The target is a DOMON-like domain-containing protein from Sphingomonadaceae.

Target sequence: MDAVIAKRALLPFPGQSVPNIQIAAKLSRTLTDLLEIEYSVTGKVEALRVAELAVPERRDALWRTTCFEAFVRPGRAKHYREYNFAPSRNYAIYDFERYREGMAVADSAVPPRIFVDSDSDRLSVTAMVDPGDWWVAGSRWGLSAVIEDRDGGISHWALAHPSEKPDFHDPSCFALQLPAPKRS

Starting binder sequence: HVLTDAYRRAEQEYIARELRGILAEMPDNEQTRALRAAIERVIGNPGDRGRSVAEIFEHIRQLVESGRADPALMRHLIEIHILMILLQYLLRR

Backbone model:
């Protein structure tokens, strides 16, 4: 039914003290050209602060605790979109005109649907995303996560860490190109 | 995160309500008849939803691959697809 189009490890920011976990992302194109992004956290998941399941809705500031994120920039454009996918199944979508500037809630975007599954040593957060016109040939994607442990420690995980501080918005972090969707 | 039985039931009732809304808007013709019947089985038969979900995925695949679904039908197929993925997730125990 679905075609896997990418698998990547998320790397912790160099030098951070991090929980005993690994994070991987698997991206698939669905039969209806949705983008499925599965974040899998394995290891000492019980040591993480993970928000309880809720009735899904849009909320700001989801990144202040454990939260998974995707970024997309069409071609060489300066503008980009940020998705936040919380383990509660809450979400947020923001459009930026350029690096951290011109932020606006993406009112016209299709809300993602988020599925969460967990057990003692695995947390899976899967987002079903309709990126619309943001996913075209040449689009670049960034994938990241903020992880809060139960002691309040924060670690930053991403495809790449080009800056001296954790910075998921850095265009150099958008390290993934995906095949164009079959339908546009 | 452990889903409670009450939460699972509430989410499944939500899915059924959404599916009824889609059936009310989706054309009823030769192209859609089998898909509509499978959706009605999901709504009306809680005990056999797993098999009906698989049938719905197959009908969606056939319609998408035919190239004959117009834009309005495609929007319905996308909505149905998302709801079936959610339902499949909820049926796991």
């Amino acid at each position: 039914m679905d075609a896997v189009i990418a698998k990547r490890a998320l790397l912790p920011f160099p030098g951070q003290s991090v929980p005993n976990i690994q994070i991987a992302a698997k991206l698939s194109r669905t039969l209806t050209d949705l983008l499925e992004i599965e974040y899998s956290v394995t290891g000492k998941v019980e040591a993480l602060r993970v928000a309880e399941l809720a009735v899904p809705e849009r909320r700001d500031a989801l990144w202040r605790t454990t939260c998974f994120e995707a970024f997309v920039r069409p071609g060489r454009a300066k503008h980009y979109r940020e998705y936040n996918f919380a383990p509660s199944r809450n979400y947020a979508i923001y459009d930026f005109e350029r690096y951290r500037e011109g932020m606006a809630v993406a009112d016209s975007a299709v809300p993602p649907r988020i599925f969460v599954d967990s057990d003692s040593d695995r947390l899976s957060v899967t987002a079903m995303v309709d990126p619309g016109d943001w996913w075209v040939a040449g689009s670049r994607w960034g994938l990241s996560a903020v992880i809060e442990d139960r002691d309040g420690g924060i670690s930053h995980w991403a495809l790449a860490h080009p800056s001296e501080k954790p910075d998921f918005h850095d265009p150099s972090c958008f390290a993934l190109q995906l095949p164009a969707p079959k339908r546009s | 995160h452990v889903l409670t039985d009450a939460y699972r039931r509430a989410e499944q009732e939500y899915i059924a309500r959404e599916l009824r809304g889609i059936l009310a808007e989706m054309p009823d013709n030769e192209q859609t008849r089998a898909l509509r019947a499978a959706i009605e089985r999901v709504i009306g038969n809680p005990g056999d939803r797993g098999r009906s979900v698989a049938e719905i995925f197959e009908h969606i695949r056939q319609l998408v691959e035919s190239g004959r679904a117009d834009p309005a039908l495609m929007r319905h197929l996308i909505e149905i697809h998302i709801l079936m993925i959610l339902l499949q997730y909820l049926l796991r125990r």

All structures and binding effects described here are computed, not measured.

## Step 1: Y7W and Y89K

Is predicted binding stronger or weaker with Y7W and Y89K?

Result: Stronger. In binder helix 4, Y89 lies against target F115, V116 and D117, hydrogen-bonding to the V116 backbone. K89 still touches F115, adds target T126 and forms a salt bridge with target E36. In helix 1, Y7W trades a hydrogen bond to target R89 for packing against target L53. The new charge pair plausibly helps, though neither mutation is tested alone. This variant becomes the template, the best design so far, on which further mutations are built and judged.

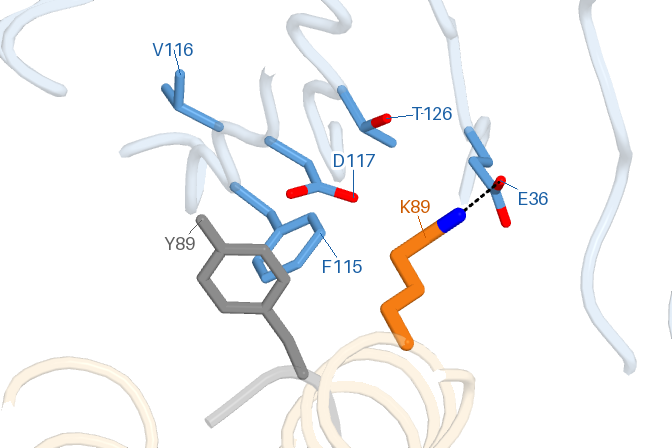
Binder Y89K, with the old side chain in gray, the new one in orange, and target E36, F115, V116, D117 and T126 in blue. Each close-up shows one of several predicted models, with close polar atoms joined by dashes; the text follows the consensus of the predictions, so the two can differ.

## Step 2: W7T

Is the W7T variant expected to keep, gain or lose binding?

Result: Likely to keep it. The small threonine only grazes target L53, while binder K89 picks up a salt bridge with target E38. The large ring at position 7 appears dispensable, but with no gain, the template retains W7.

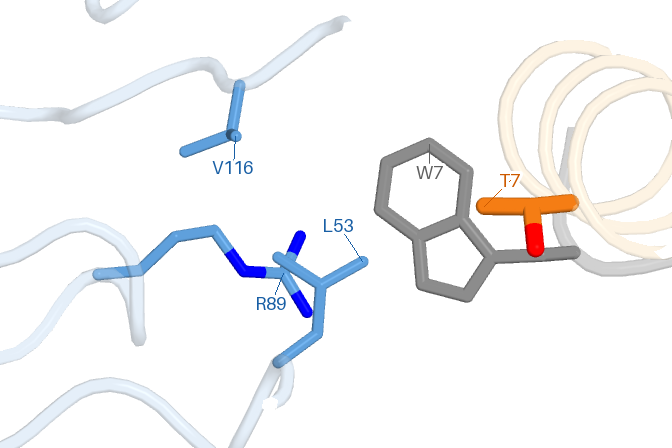
Binder W7T near target L53, R89 and V116.

## Step 3: N45E

Consider N45E. Does it raise, lower or preserve predicted binding?

Result: Preserves it. Neither side chain at this binder loop position makes lasting contact with the target, so the added charge presumably has no partner. The template is unchanged.

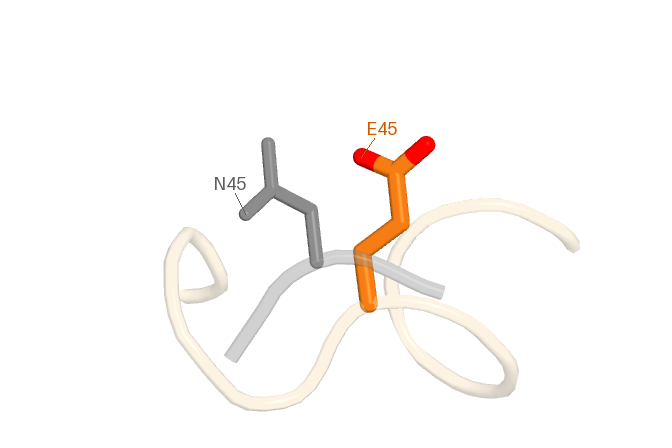
Binder N45E, with no target residue close enough to show.

## Step 4: E79K and I85V

Do E79K and I85V together weaken or strengthen the modelled association?

Result: They weaken it. Both sit in binder helix 4. E79 forms a salt bridge with target R113, whereas lysine, positive like arginine, finds no steady partner. V85 touches target M128 just as I85 does. The lost bridge is the likelier cause, although the smaller valine could contribute. Neither mutation is kept.

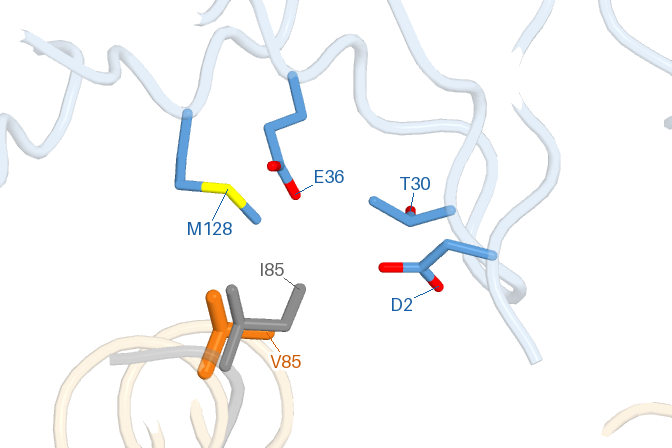
Binder I85V among target D2, T30, E36 and M128.

## Step 5: E79M and K89F

How would predicted binding shift if the binder took on E79M and K89F?

Result: It would likely weaken. In the template, E79 pairs with target R113 and K89 with target E36. Uncharged replacements cannot form these bridges, which may explain the decline, but the variant cannot be placed reliably on the target, so its contacts are unknown. The template stands.

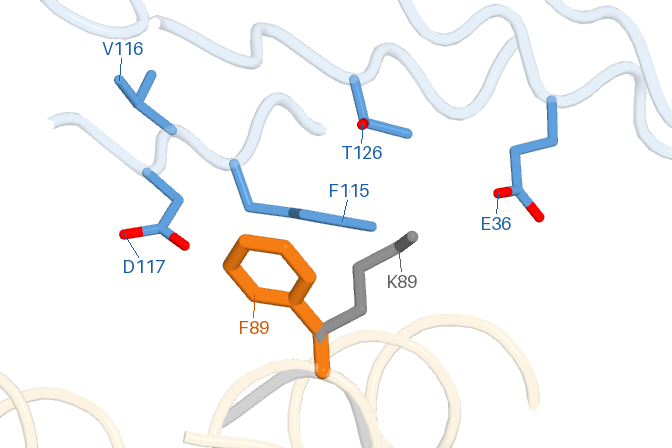
Binder K89F with target E36, F115, V116, D117 and T126.

## Step 6: V64F and I85F

Pick the word for predicted binding with V64F and I85F: stronger or weaker?

Result: Neither; about equal. In binder helix 3, V64 only brushes target L31 and T32, while F64 rests against target T32 and R183. Binder F85 keeps target M128 and adds E36 and T126. Nearby contacts rearrange, with binder I78 leaving target L34 and binder H81 leaving target T30, so gains and losses may cancel. Neither mutation is adopted.

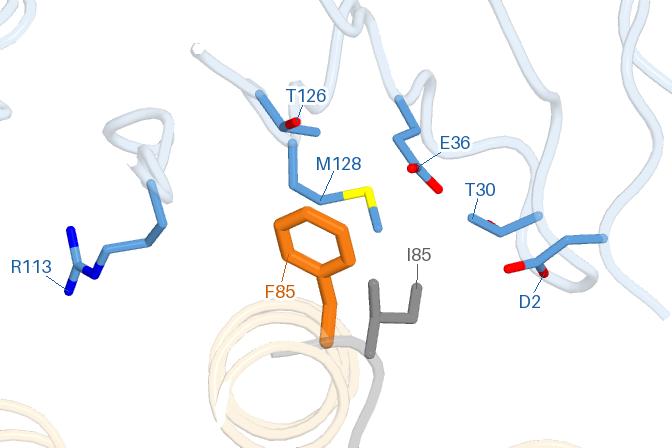
Binder I85F with nearby target residues including E36, T126 and M128.

## Step 7: E11K and E79S

Should we expect the variant with E11K and E79S to keep, gain or lose binding?

Result: Likely to lose binding, by a large margin. The template's E11, in helix 1, pairs with target R89, and its E79 with target R113. The variant yields no trustworthy arrangement of the complex. A reasonable inference is that removing both acids, and putting a positive charge near R89, suits these arginines poorly. Both glutamates stay.

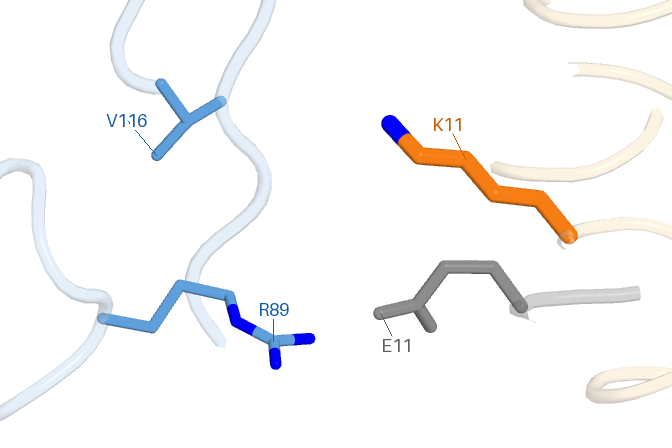
Binder E11K near target R89 and V116.

## Step 8: I78F

Does I78F raise, lower or preserve computed binding?

Result: Lowers it. I78, in binder helix 4, nestles against target T32 and L34, but phenylalanine retains only T32. Binder L3 also loses target D117, and binder F57 loses target M1. The ring may be too bulky here, shifting how the binder sits. The template keeps I78.

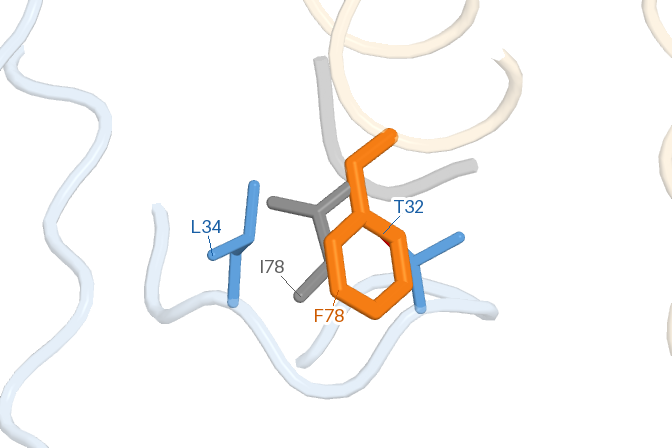
Binder I78F beside target T32 and L34.

## Step 9: V2L

Does V2L weaken or strengthen the predicted association?

Result: Does neither. In the binder's N-terminal loop, V2 skims target S118, and the longer leucine reaches target D119. A hydrocarbon side chain probably gains little from touching a charged aspartate. V2 remains.

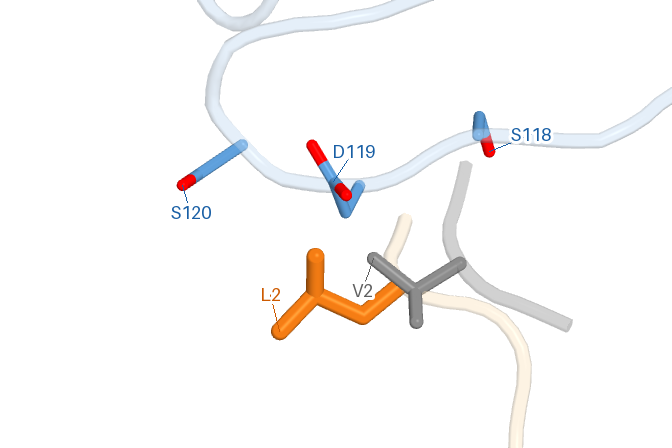
Binder V2L alongside target S118, D119 and S120.

## Step 10: V2S and K89Y

How would modelled binding shift with V2S and K89Y?

Result: It would likely weaken. Binder S2 has no lasting target contact. Restoring tyrosine at binder position 89 gives packing against target F115 and D117 but forfeits the bridge to E36, and binder L90 loses F115. Together with steps 1 and 5, this suggests that lysine suits the site better than an aromatic ring, though each comparison includes a second mutation. The template is unchanged.

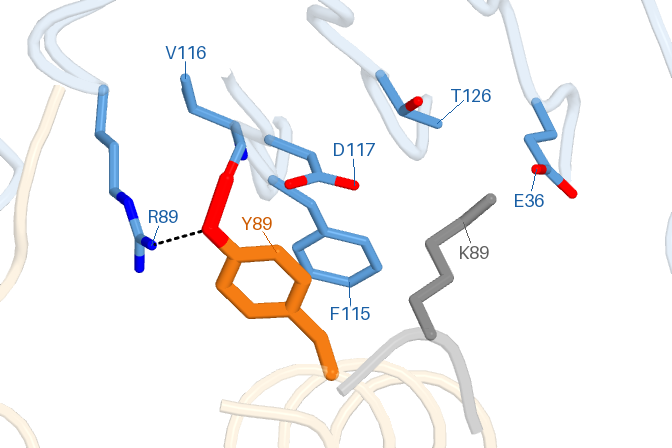
Binder K89Y with target residues including E36, F115, D117 and T126.

## Step 11: W7F and R93P

Which word fits predicted binding with W7F and R93P: stronger or weaker?

Result: Neither; about equal. Binder F7 meets target L53 as tryptophan does, and at the binder's C-terminus neither R93 nor P93 holds a steady contact. Both positions seem tolerant, and neither mutation is carried forward.

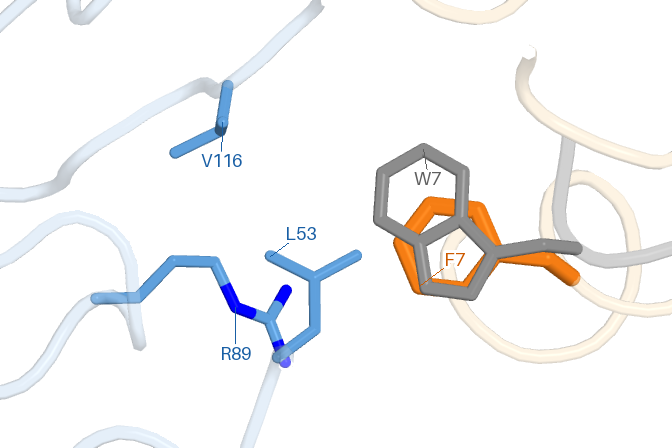
Binder W7F near target L53, R89 and V116.

## Step 12: H1M

Is H1M expected to keep, gain or lose binding?

Result: Likely to gain binding. The binder's first residue hydrogen-bonds through its backbone to target S118 either way, so its own contacts do not explain the gain. Elsewhere, binder L3 acquires a backbone-to-backbone hydrogen bond with S118, while binder H81 loses its contact with target L31 and its hydrogen bond to target T32. Methionine may let the N-terminal loop settle better along the target strand. H1M joins the template.

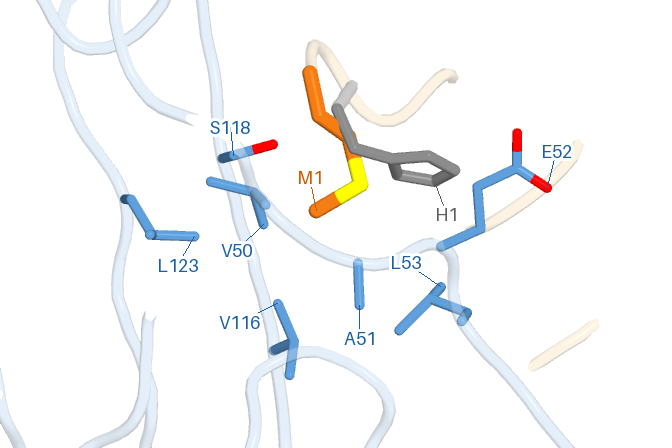
Binder H1M with target residues including E52, L53, V116 and S118.

## Step 13: L3V

Consider L3V. Is it predicted to raise, lower or preserve binding?

Result: Preserves it. In the same binder loop, valine still touches target D117 but gives up target L53 and the backbone bond to S118. Binder W7 gains contact with target F115, perhaps compensating, so that bond does not appear essential. L3 stays.

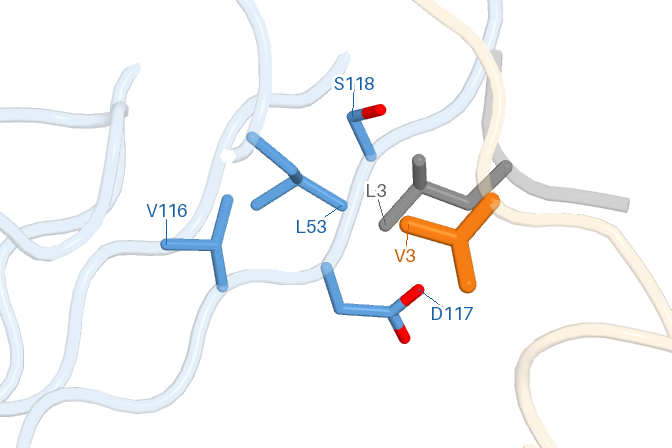
Binder L3V beside target L53, V116, D117 and S118.

## Step 14: I78V and I82V

Do I78V and I82V weaken or strengthen the computed association?

Result: They strengthen it. In binder helix 4, V78 retains target T32 and L34. V82 keeps target R113 and M128 but drops L34 and F115, and binder H81 regains target L31. Slightly smaller side chains may let the helix sit more comfortably. Binder R93 also no longer lies near the like-charged target R122, although the same relief brings no gain in step 13. Both mutations enter the template, their separate effects unknown.

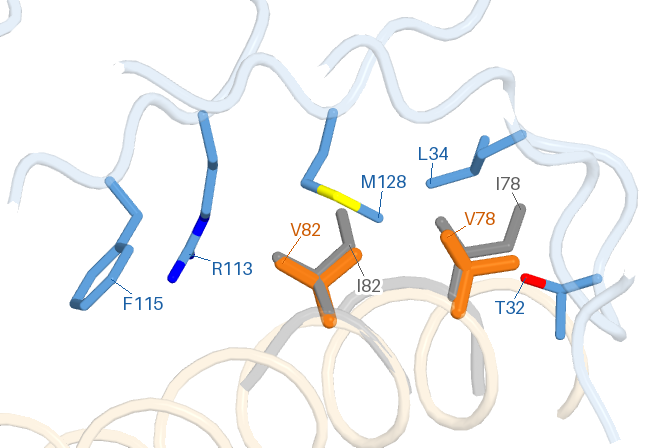
Binder I78V and I82V with target T32, L34, R113, F115 and M128.

## Step 15: H81E

How would predicted binding shift if the binder took on H81E?

Result: It would probably strengthen greatly. H81, in binder helix 4, lies against target T30, L31 and T32. Glutamate keeps this packing and adds hydrogen bonds to both threonines and to the backbone of L31 and T32. A carboxylate readily accepts bonds from hydroxyls and backbone NH groups, which likely explains the gain. Binder F57 also gains target L31, and binder I85 gains target M128. H81E is kept.

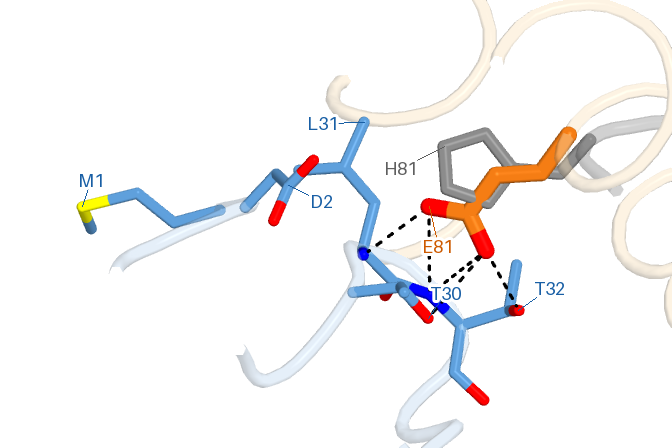
Binder H81E with target M1, D2, T30, L31 and T32.

## Step 16: W7M and E81W

Pick the word for modelled binding with W7M and E81W: stronger or weaker?

Result: Much weaker. Binder W81 still hydrogen-bonds to target T30 and touches L31, but the bonds to T32 and the loop backbone vanish, and binder F57 and R61 lose L31. Binder M7 scarcely reaches target L53. Since position 7 tolerates other replacements, E81W is the likelier cause. Neither mutation is kept.

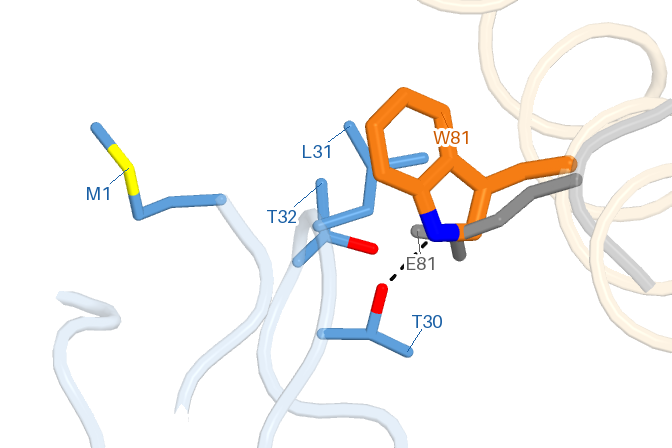
Binder E81W beside target M1, T30, L31 and T32.

## What this target wants from a binder

The best design carries H1M, Y7W, I78V, H81E, I82V and Y89K, and is predicted to bind far better than the starting binder.

Final sequence: MVLTDAWRRAEQEYIARELRGILAEMPDNEQTRALRAAIERVIGNPGDRGRSVAEIFEHIRQLVESGRADPALMRHLVEIEVLMILLQKLLRR

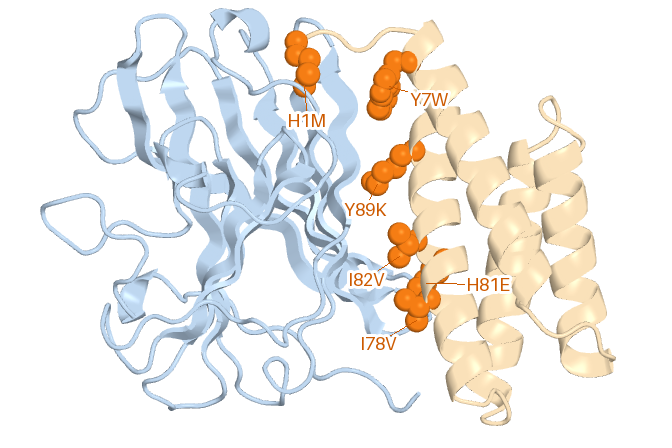
The final complex, with the target in pale blue, the binder in pale orange and side chains that differ from the start as orange spheres.

The predictions favor an interface built around binder helix 4. The clearest preference is for glutamate at position 81, accepting hydrogen bonds from the target's T30 to T32 segment. Compact hydrophobic residues suit positions 78 and 82, where valines together cover target T32, L34, R113, F115 and M128 in the final model.

Around this center, the predictions favor complementary charges: binder K89 opposite target E36 and E38, binder E79 opposite target R113, and binder E11 opposite target R89. The evidence for each comes from paired mutations. At the binder's N-terminus, methionine is favored over histidine, possibly by helping the backbone meet target S118.

The changes to avoid are large aromatic rings at binder positions 78 and 81, and removal or reversal of the paired charges. Positions 7, 45 and 93 appear tolerant, and extra bulk at 2, 64 and 85 adds contacts without improving predicted binding.